# Tuning a nanobody against an HPF/RaiA family protein

The target was an HPF/RaiA family ribosome-associated protein.

Target sequence: MKLKLTVKNKIINASEKMSLLKLIKSQLAKHALNIRKVEIQINDLSNERHGTLQQCKINILLPGLPSINVNTKGRSMLQAIKRALKSLQHILVNKYQSSQPSS

Starting nanobody, numbered sequentially rather than by an antibody scheme: QVQLVESGGGSVQAGGSLRLSCVASGDTKIIAAMGWFRQAPGKEREGVAALNGFNDNTYYADSVKGRFTVSLDNAKNTVYLQMNSLKPEDTALYYCAALSYSRSRLLAPENYNYWGQGTQVTVSA

Co-folded model of the target and the binder:
């Protein structure tokens, strides 16, 4: 499972970028054998009209299957990312796992 | 479920301009691509312009390159089609469409799973 993170219209340091990659990798680890590549784009959409707005786009490349794409928004970069990961996990569970671990 | 609503259609003389809008609502987080399609009477539906929702790359039919521009307002989930230098052969019912997973051939109507009702564009000589 290969990860690529791009941040647009905002500057983040290398430590922050690595922390985000670690979070994303850990949250998708259960599906790593089914995922070839994860492309992540974080975009700062903030302006005077709607105030603070962060967007997270994630594209998941699945060998032999259509790719999965999600596009979420939040008031912070982390909120947008967490919303995207939640949506992806629901989609991946429905697509690949008929039996989930009991909690 | 995604709902698509087009607007901005109308009548214009050849050489004129129109701007179409398409607002996406509902479960918009699953949209991977959006496109504009058209169907003239007696013809099959054809791709006009499309936009990849991840990387914002744009794709155009050869017949409209240089005249039409597709764009996306990410904050409003709205795709636009700016149509300049309109010709009578551009007369058609224009549809907005959305695709819930990434695919190649974004101008192929068979790849799209959400459709608007269409807006009429009429270009008189």
């Amino acid at each position: 499972m290969k990860l690529k993170l791009t941040v647009k219209n905002k500057i983040i340091n290398a430590s922050e970028k690595m922390s985000l990659l670690k979070l994303i990798k850990s949250q998708l680890a259960k599906h790593a054998l089914n995922i070839r590549k994860v492309e992540i784009q974080i975009n700062d959409l903030s302006n005077e009209r709607h105030g603070t707005l962060q967007q997270c786009k994630i594209n998941i490349l699945l060998p032999g299957l259509p790719s999965i794409n999600v596009n979420t928004k939040g008031r912070s970069m982390l909120q947008a990312i967490k919303r995207a990961l939640k949506s992806l996990q629901h989609i991946l569970v429905n697509k690949y796992q008929s039996s989930q671990p009991s909690s | 479920q995604v709902q698509l609503v087009e607007s901005g259609g109308g009548s214009v003389q050849a050489g004129g301009s129109l701007r179409l809008s398409c607002v996406a609502s509902g479960d918009t987080k699953i949209i991977a691509a959006m496109g504009w399609f058209r169907q003239a009477p007696g013809k099959e539906r054809e791709g006009v312009a499309a936009l990849n929702g991840f990387n914002d790359n744009t794709y155009y039919a050869d017949s409209v390159k240089g005249r039409f521009t597709v764009s996306l307002d990410n904050a409003k989930n709205t795709v636009y089609l700016q149509m300049n230098s309109l010709k009578p052969e551009d007369t058609a019912l224009y549809y907005c469409a959305a695709l819930s997973y990434s695919r190649s051939r974004l101008l192929a109507p068979e790849n799209y799973n959400y459709w608007g009702q269409g807006t009429q564009v009429t270009v008189s000589a």

All structures and outcomes here were computed predictions, not measurements.

## CDR2 and CDR3

The first design changed the binder's F54 to leucine (F54L), and the predicted interaction suffered badly. In the starting baseline, this CDR2 ring lay against target strand residues E39, Q41, K57, I58 and N59, with a backbone hydrogen bond to Q41. Leucine gave no reliable docking, suggesting that hydrophobicity alone could not replace a broad, flat ring.

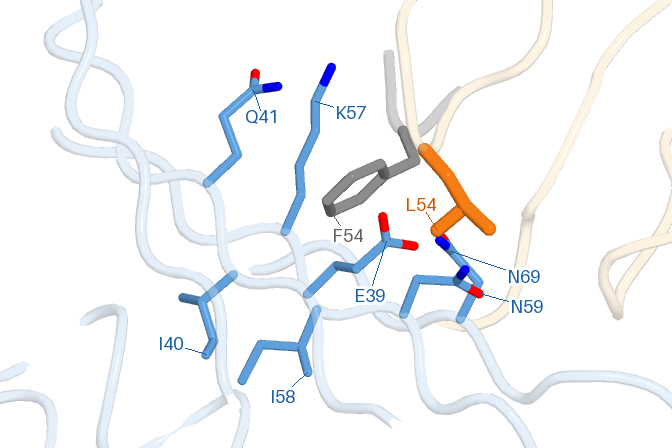
F54L overlaid on the baseline pose, with the old side chain gray, the new one orange and target residues including E39, Q41 and K57 blue. Throughout, dashed lines are the polar contacts of just the one model drawn; only those that persist from model to model count as bonds in the text.

Scoring placed Y101I, in CDR3, about level with the baseline. Tyrosine had only grazed target P66 and S67; isoleucine settled against P66 without evident benefit.

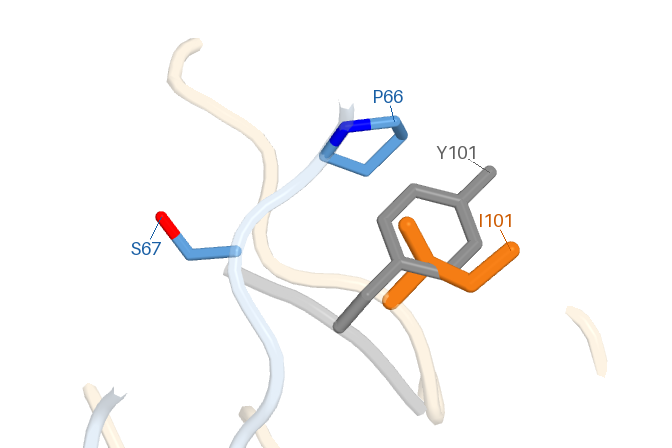
Y101I beside target P66 and S67.

One would expect the F54T design to bind far more weakly than the baseline. No convincing complex emerged, probably because a small, polar threonine could not cover the strand surface beneath the ring.

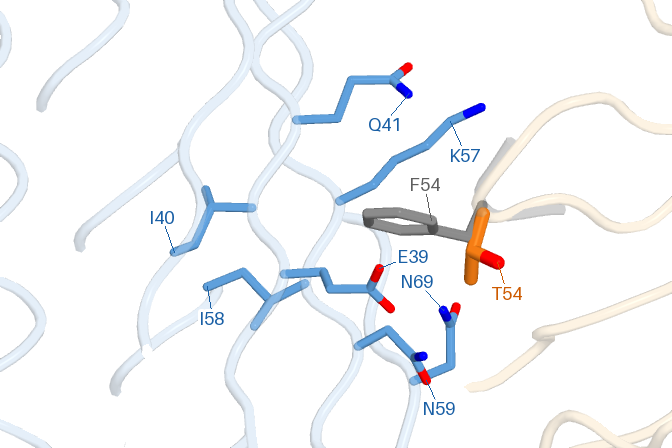
F54T overlaid on the baseline pose, near target Q41, K57 and N59.

N55T, next along CDR2, was likely a wash. A marginal contact with target Q41 disappeared, and binder framework residue N74 lost its packing against target L45 and its hydrogen bond to K57. Those contacts seemed dispensable here.

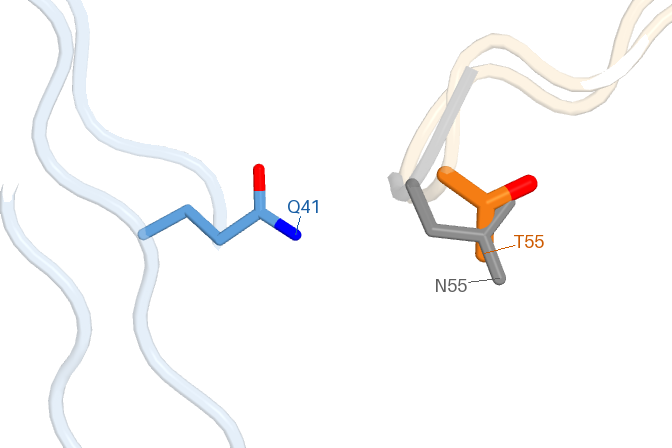
N55T beside target Q41.

With Y101W, the modelled interaction was essentially unaffected. The larger ring reached target P66, I68 and K95, but covering more of this patch brought no clear advantage.

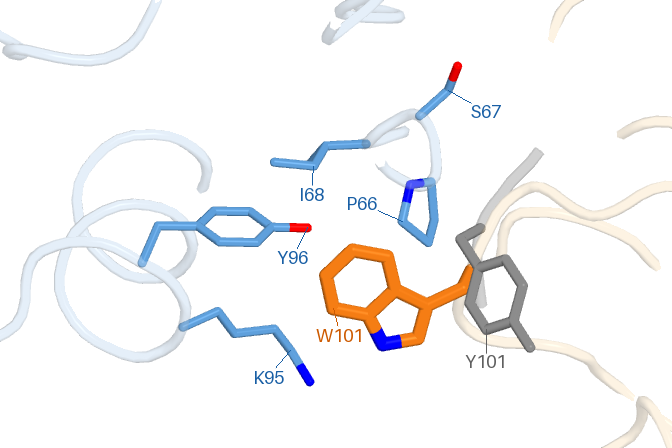
Y101W with target P66, I68 and K95.

G53I, in CDR2, scored alongside the baseline. Isoleucine preserved glycine's backbone hydrogen bond to target K57 and added packing against target N71, while binder N74 lost its bond to K57. Gain and loss may have cancelled.

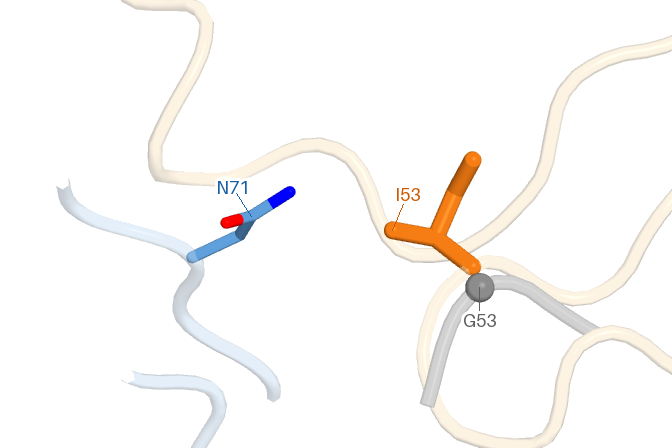
G53I beside target N71.

## The target's helix and neighbouring strands

The I30M design, in CDR1, was expected to bind about as tightly as the baseline. Isoleucine had brushed target strand residue N69, whereas the flexible methionine reached I91 on the target's helix. That hydrophobic contact alone was apparently not enough.

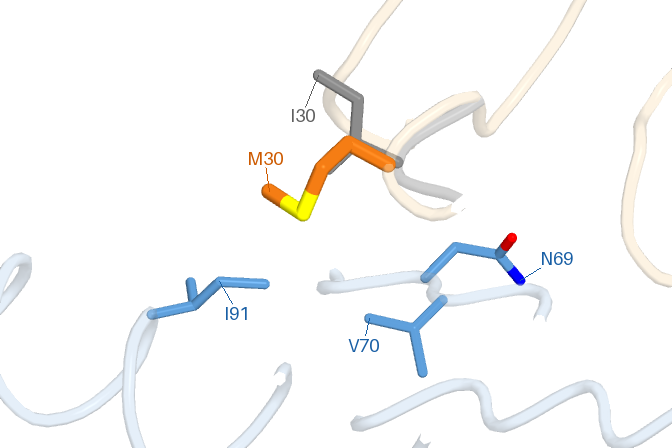
I30M with target N69, V70 and I91.

Combining K29R, F54N and Y101K was likely a major setback. Binder K29 had shared a main-chain hydrogen bond with target N71 and leaned on T72 and S87, while binder Y101 had made little contact. The variant could not be placed reliably. I would suspect the missing F54 ring, given the earlier designs, although the three changes were not separated.

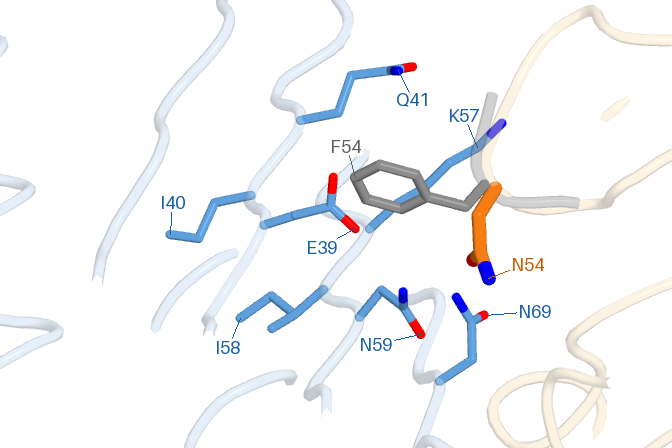
F54N overlaid on the baseline pose, near target E39, Q41 and K57.

S102D left the predicted interaction much as it was. The CDR3 serine's main-chain hydrogen bond with target S67 gave way to glancing contacts with target N59 and S67, so that bond probably contributed little.

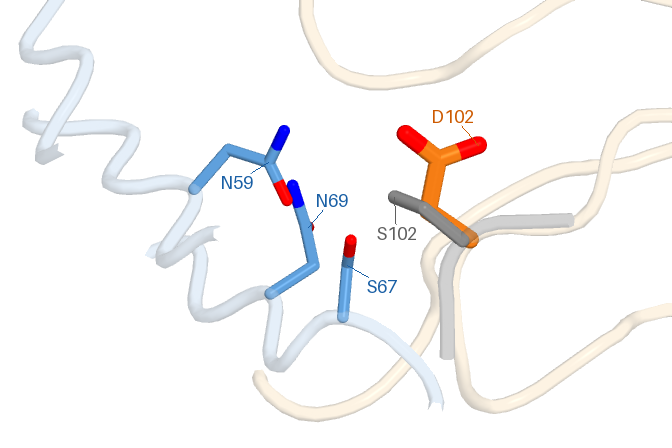
S102D with target N59, S67 and N69.

Scoring put I30Y above the baseline. Where isoleucine had hardly engaged, tyrosine rested against target V70 on the strand and S87 and I91 on the helix; binder Y101 also gained contact with I91. A rigid ring seemed to bridge strand and helix in a way methionine had not. This design became the baseline.

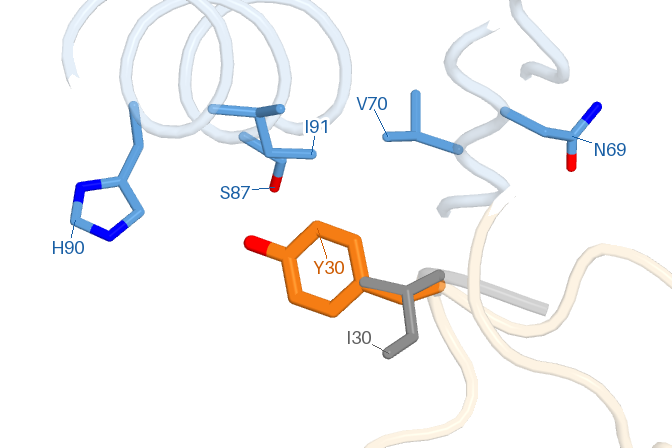
I30Y with target V70, S87 and I91.

## Around target K57

One would expect D56E, in CDR2, to bind more tightly than that baseline. Both acids formed a salt bridge with target K57, so the contacts did not explain the gain. Glutamate's extra methylene may have allowed a more relaxed geometry. E56 was carried forward with Y30.

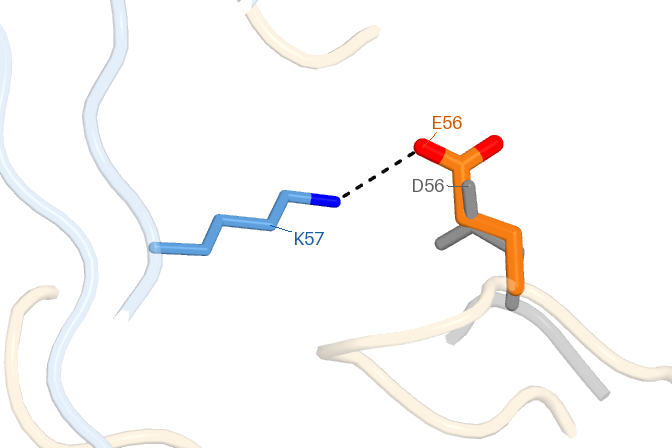
D56E beside target K57.

Y30L, G53E and E56D together were likely a step backward. Binder L30 only skimmed target N69, V70 and I91, and binder D56 made faint contact with target K8 and K57 in place of the salt bridge. Binder E53 kept the backbone bond to K57. Undoing both earlier gains could account for the decline, leaving the effect of G53E unknown.

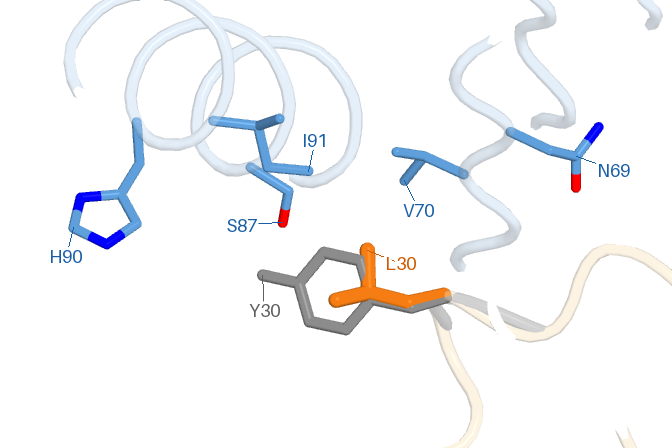
Y30L with target V70, S87 and I91.

With F54V, the computed interaction deteriorated sharply. No dependable binding mode remained, even with Y30 and E56 in the binder. Valine presumably fell short of spanning the target surface from E39 to N59.

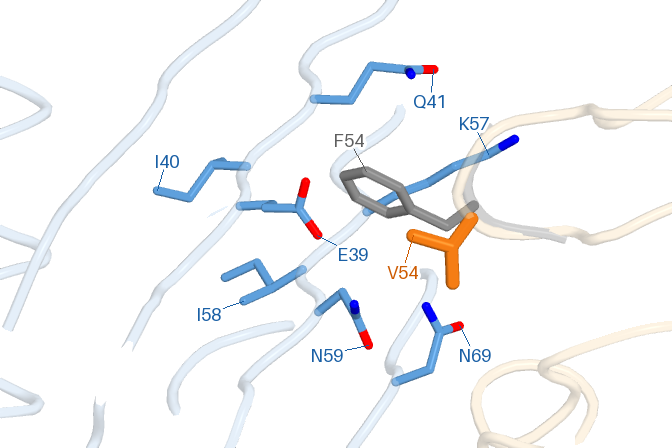
F54V overlaid on the baseline pose, near target E39, K57 and N59.

## The loops across the target's sheet

Y101I, now on the baseline carrying Y30 and E56, scored about level with it. A slight touch on target K95 was exchanged for packing against P66, while binder A32 lost its contact with target N69. The change was not kept.

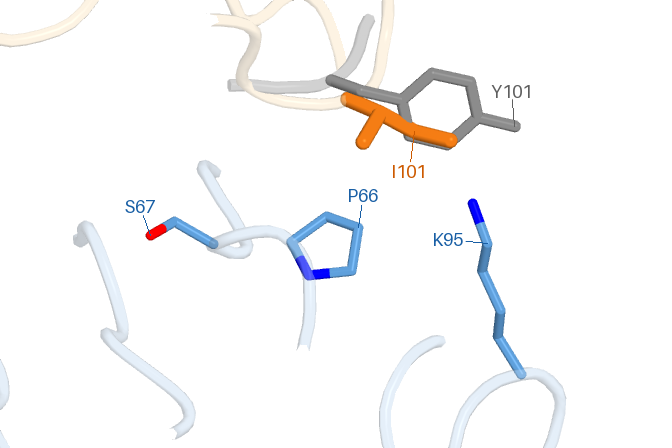
Y101I with target P66, S67 and K95.

The G53P design was expected to bind more weakly than the baseline. The backbone hydrogen bond to target K57 survived, so the contacts offered no explanation. Since isoleucine had been tolerated, proline's constraint on the backbone beside binder F54 seemed a likelier cause than bulk.

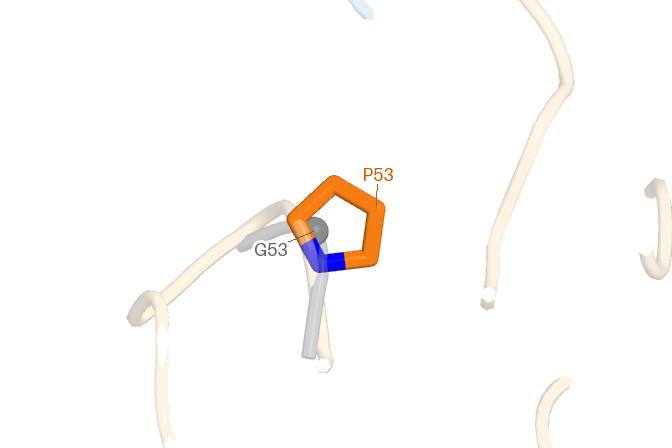
G53P, with no target residue near enough to be drawn.

The combination of Y30N, F54G and S102V was likely a severe setback. It removed the ring against the target's helix and the ring on its strands, and replaced a serine resting on target S67. No trustworthy complex was predicted, plausibly because so much aromatic packing went at once.

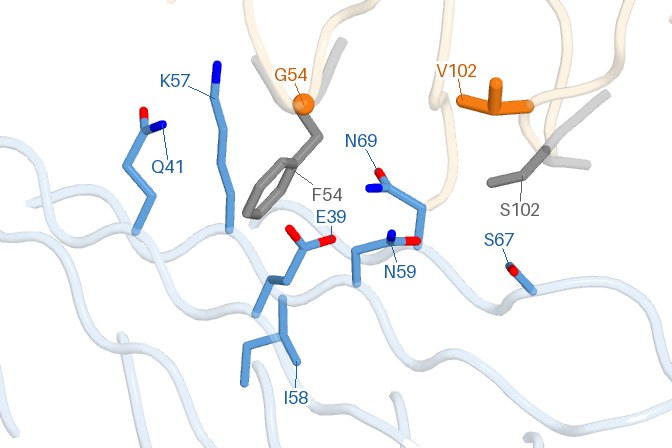
F54G and S102V overlaid on the baseline pose, near target Q41, K57, N59 and S67.

With K29Q, Y101I and S102L together, the predicted interaction benefited. Binder Q29 kept the main-chain bond with target N71 but gave up lysine's packing on T72 and S87. Binder I101 lay against target P66 and K95, while binder L102 only brushed target P66, S67 and N69, where serine had rested on S67.

Removing a positive charge may have suited this lysine-rich target, and isoleucine could complement the proline ring and the aliphatic stem of K95. Yet Y101I alone had twice been neutral, and the other changes were never isolated, so none could take the credit. All three entered the baseline.

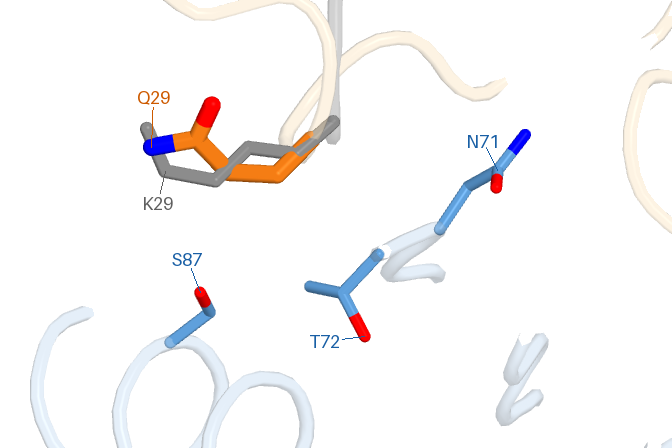
K29Q with target N71, T72 and S87.

Scoring placed the design with Y30F, G53Y and F54W far below that baseline. Binder F30 contacted target V70, S87 and I91, and binder Y53 retained the backbone bond to target K57. Binder W54 kept phenylalanine's contacts, adding target I40 and a backbone bond to K57. Binder N74 lost its K57 bond, but that loss had been harmless before, so the contacts left the drop unexplained. Two bulky neighbours may have strained CDR2, or the lost tyrosine hydroxyl at position 30 may have mattered.

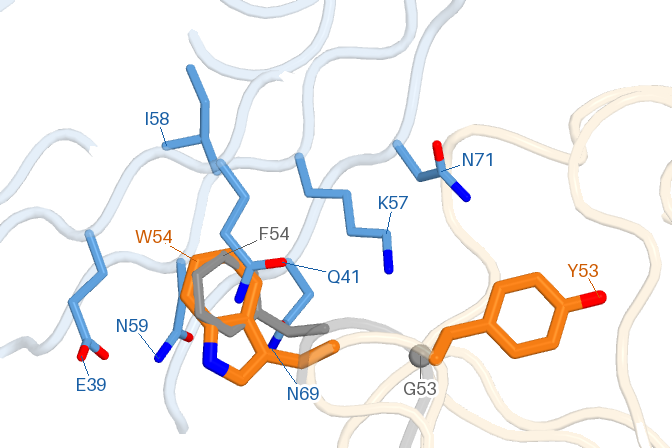
F54W and G53Y with target Q41, K57, N59 and N71.

## The whole interface

The best design carried K29Q, I30Y, D56E, Y101I and S102L. Its interface was confidently modelled and predicted to be far better than the starting one.

Final sequence: QVQLVESGGGSVQAGGSLRLSCVASGDTQYIAAMGWFRQAPGKEREGVAALNGFNENTYYADSVKGRFTVSLDNAKNTVYLQMNSLKPEDTALYYCAALSILRSRLLAPENYNYWGQGTQVTVSA

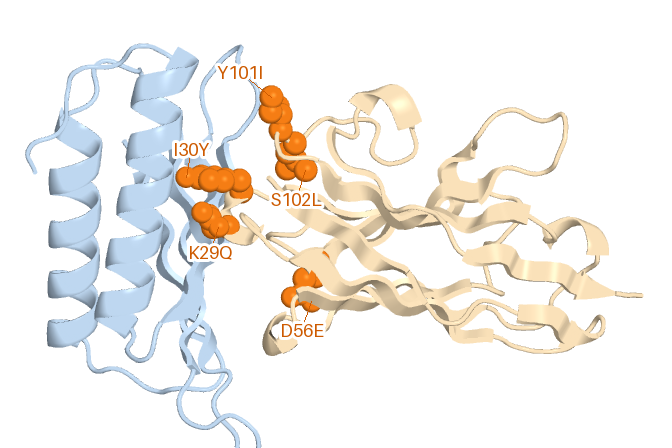
The final complex, with the target pale blue, the binder pale orange and side chains that differ from the start as orange spheres.

The predictions favored a binder with two aromatic anchors: phenylalanine at 54 on the target strands around Q41, K57 and N59, and tyrosine at 30 against target helix residues S87 and I91. At binder position 56, they preferred glutamate to aspartate for pairing with target K57.

Around this core, binder positions 29 and 53 made backbone hydrogen bonds to target N71 and K57, respectively. Binder A32 and framework residues N74, A75 and N77 added contacts, though none was varied. Binder K76 sat near the like charge of target R49, an untested possible liability. CDR3 was forgiving, and its aliphatic I101 and L102 were favored as a set with Q29.

The predictions argued most strongly against smaller side chains at binder position 54. They also disfavored proline at 53, and the combination of F30, Y53 and W54. Extra contact alone was no dependable guide to a better predicted interface.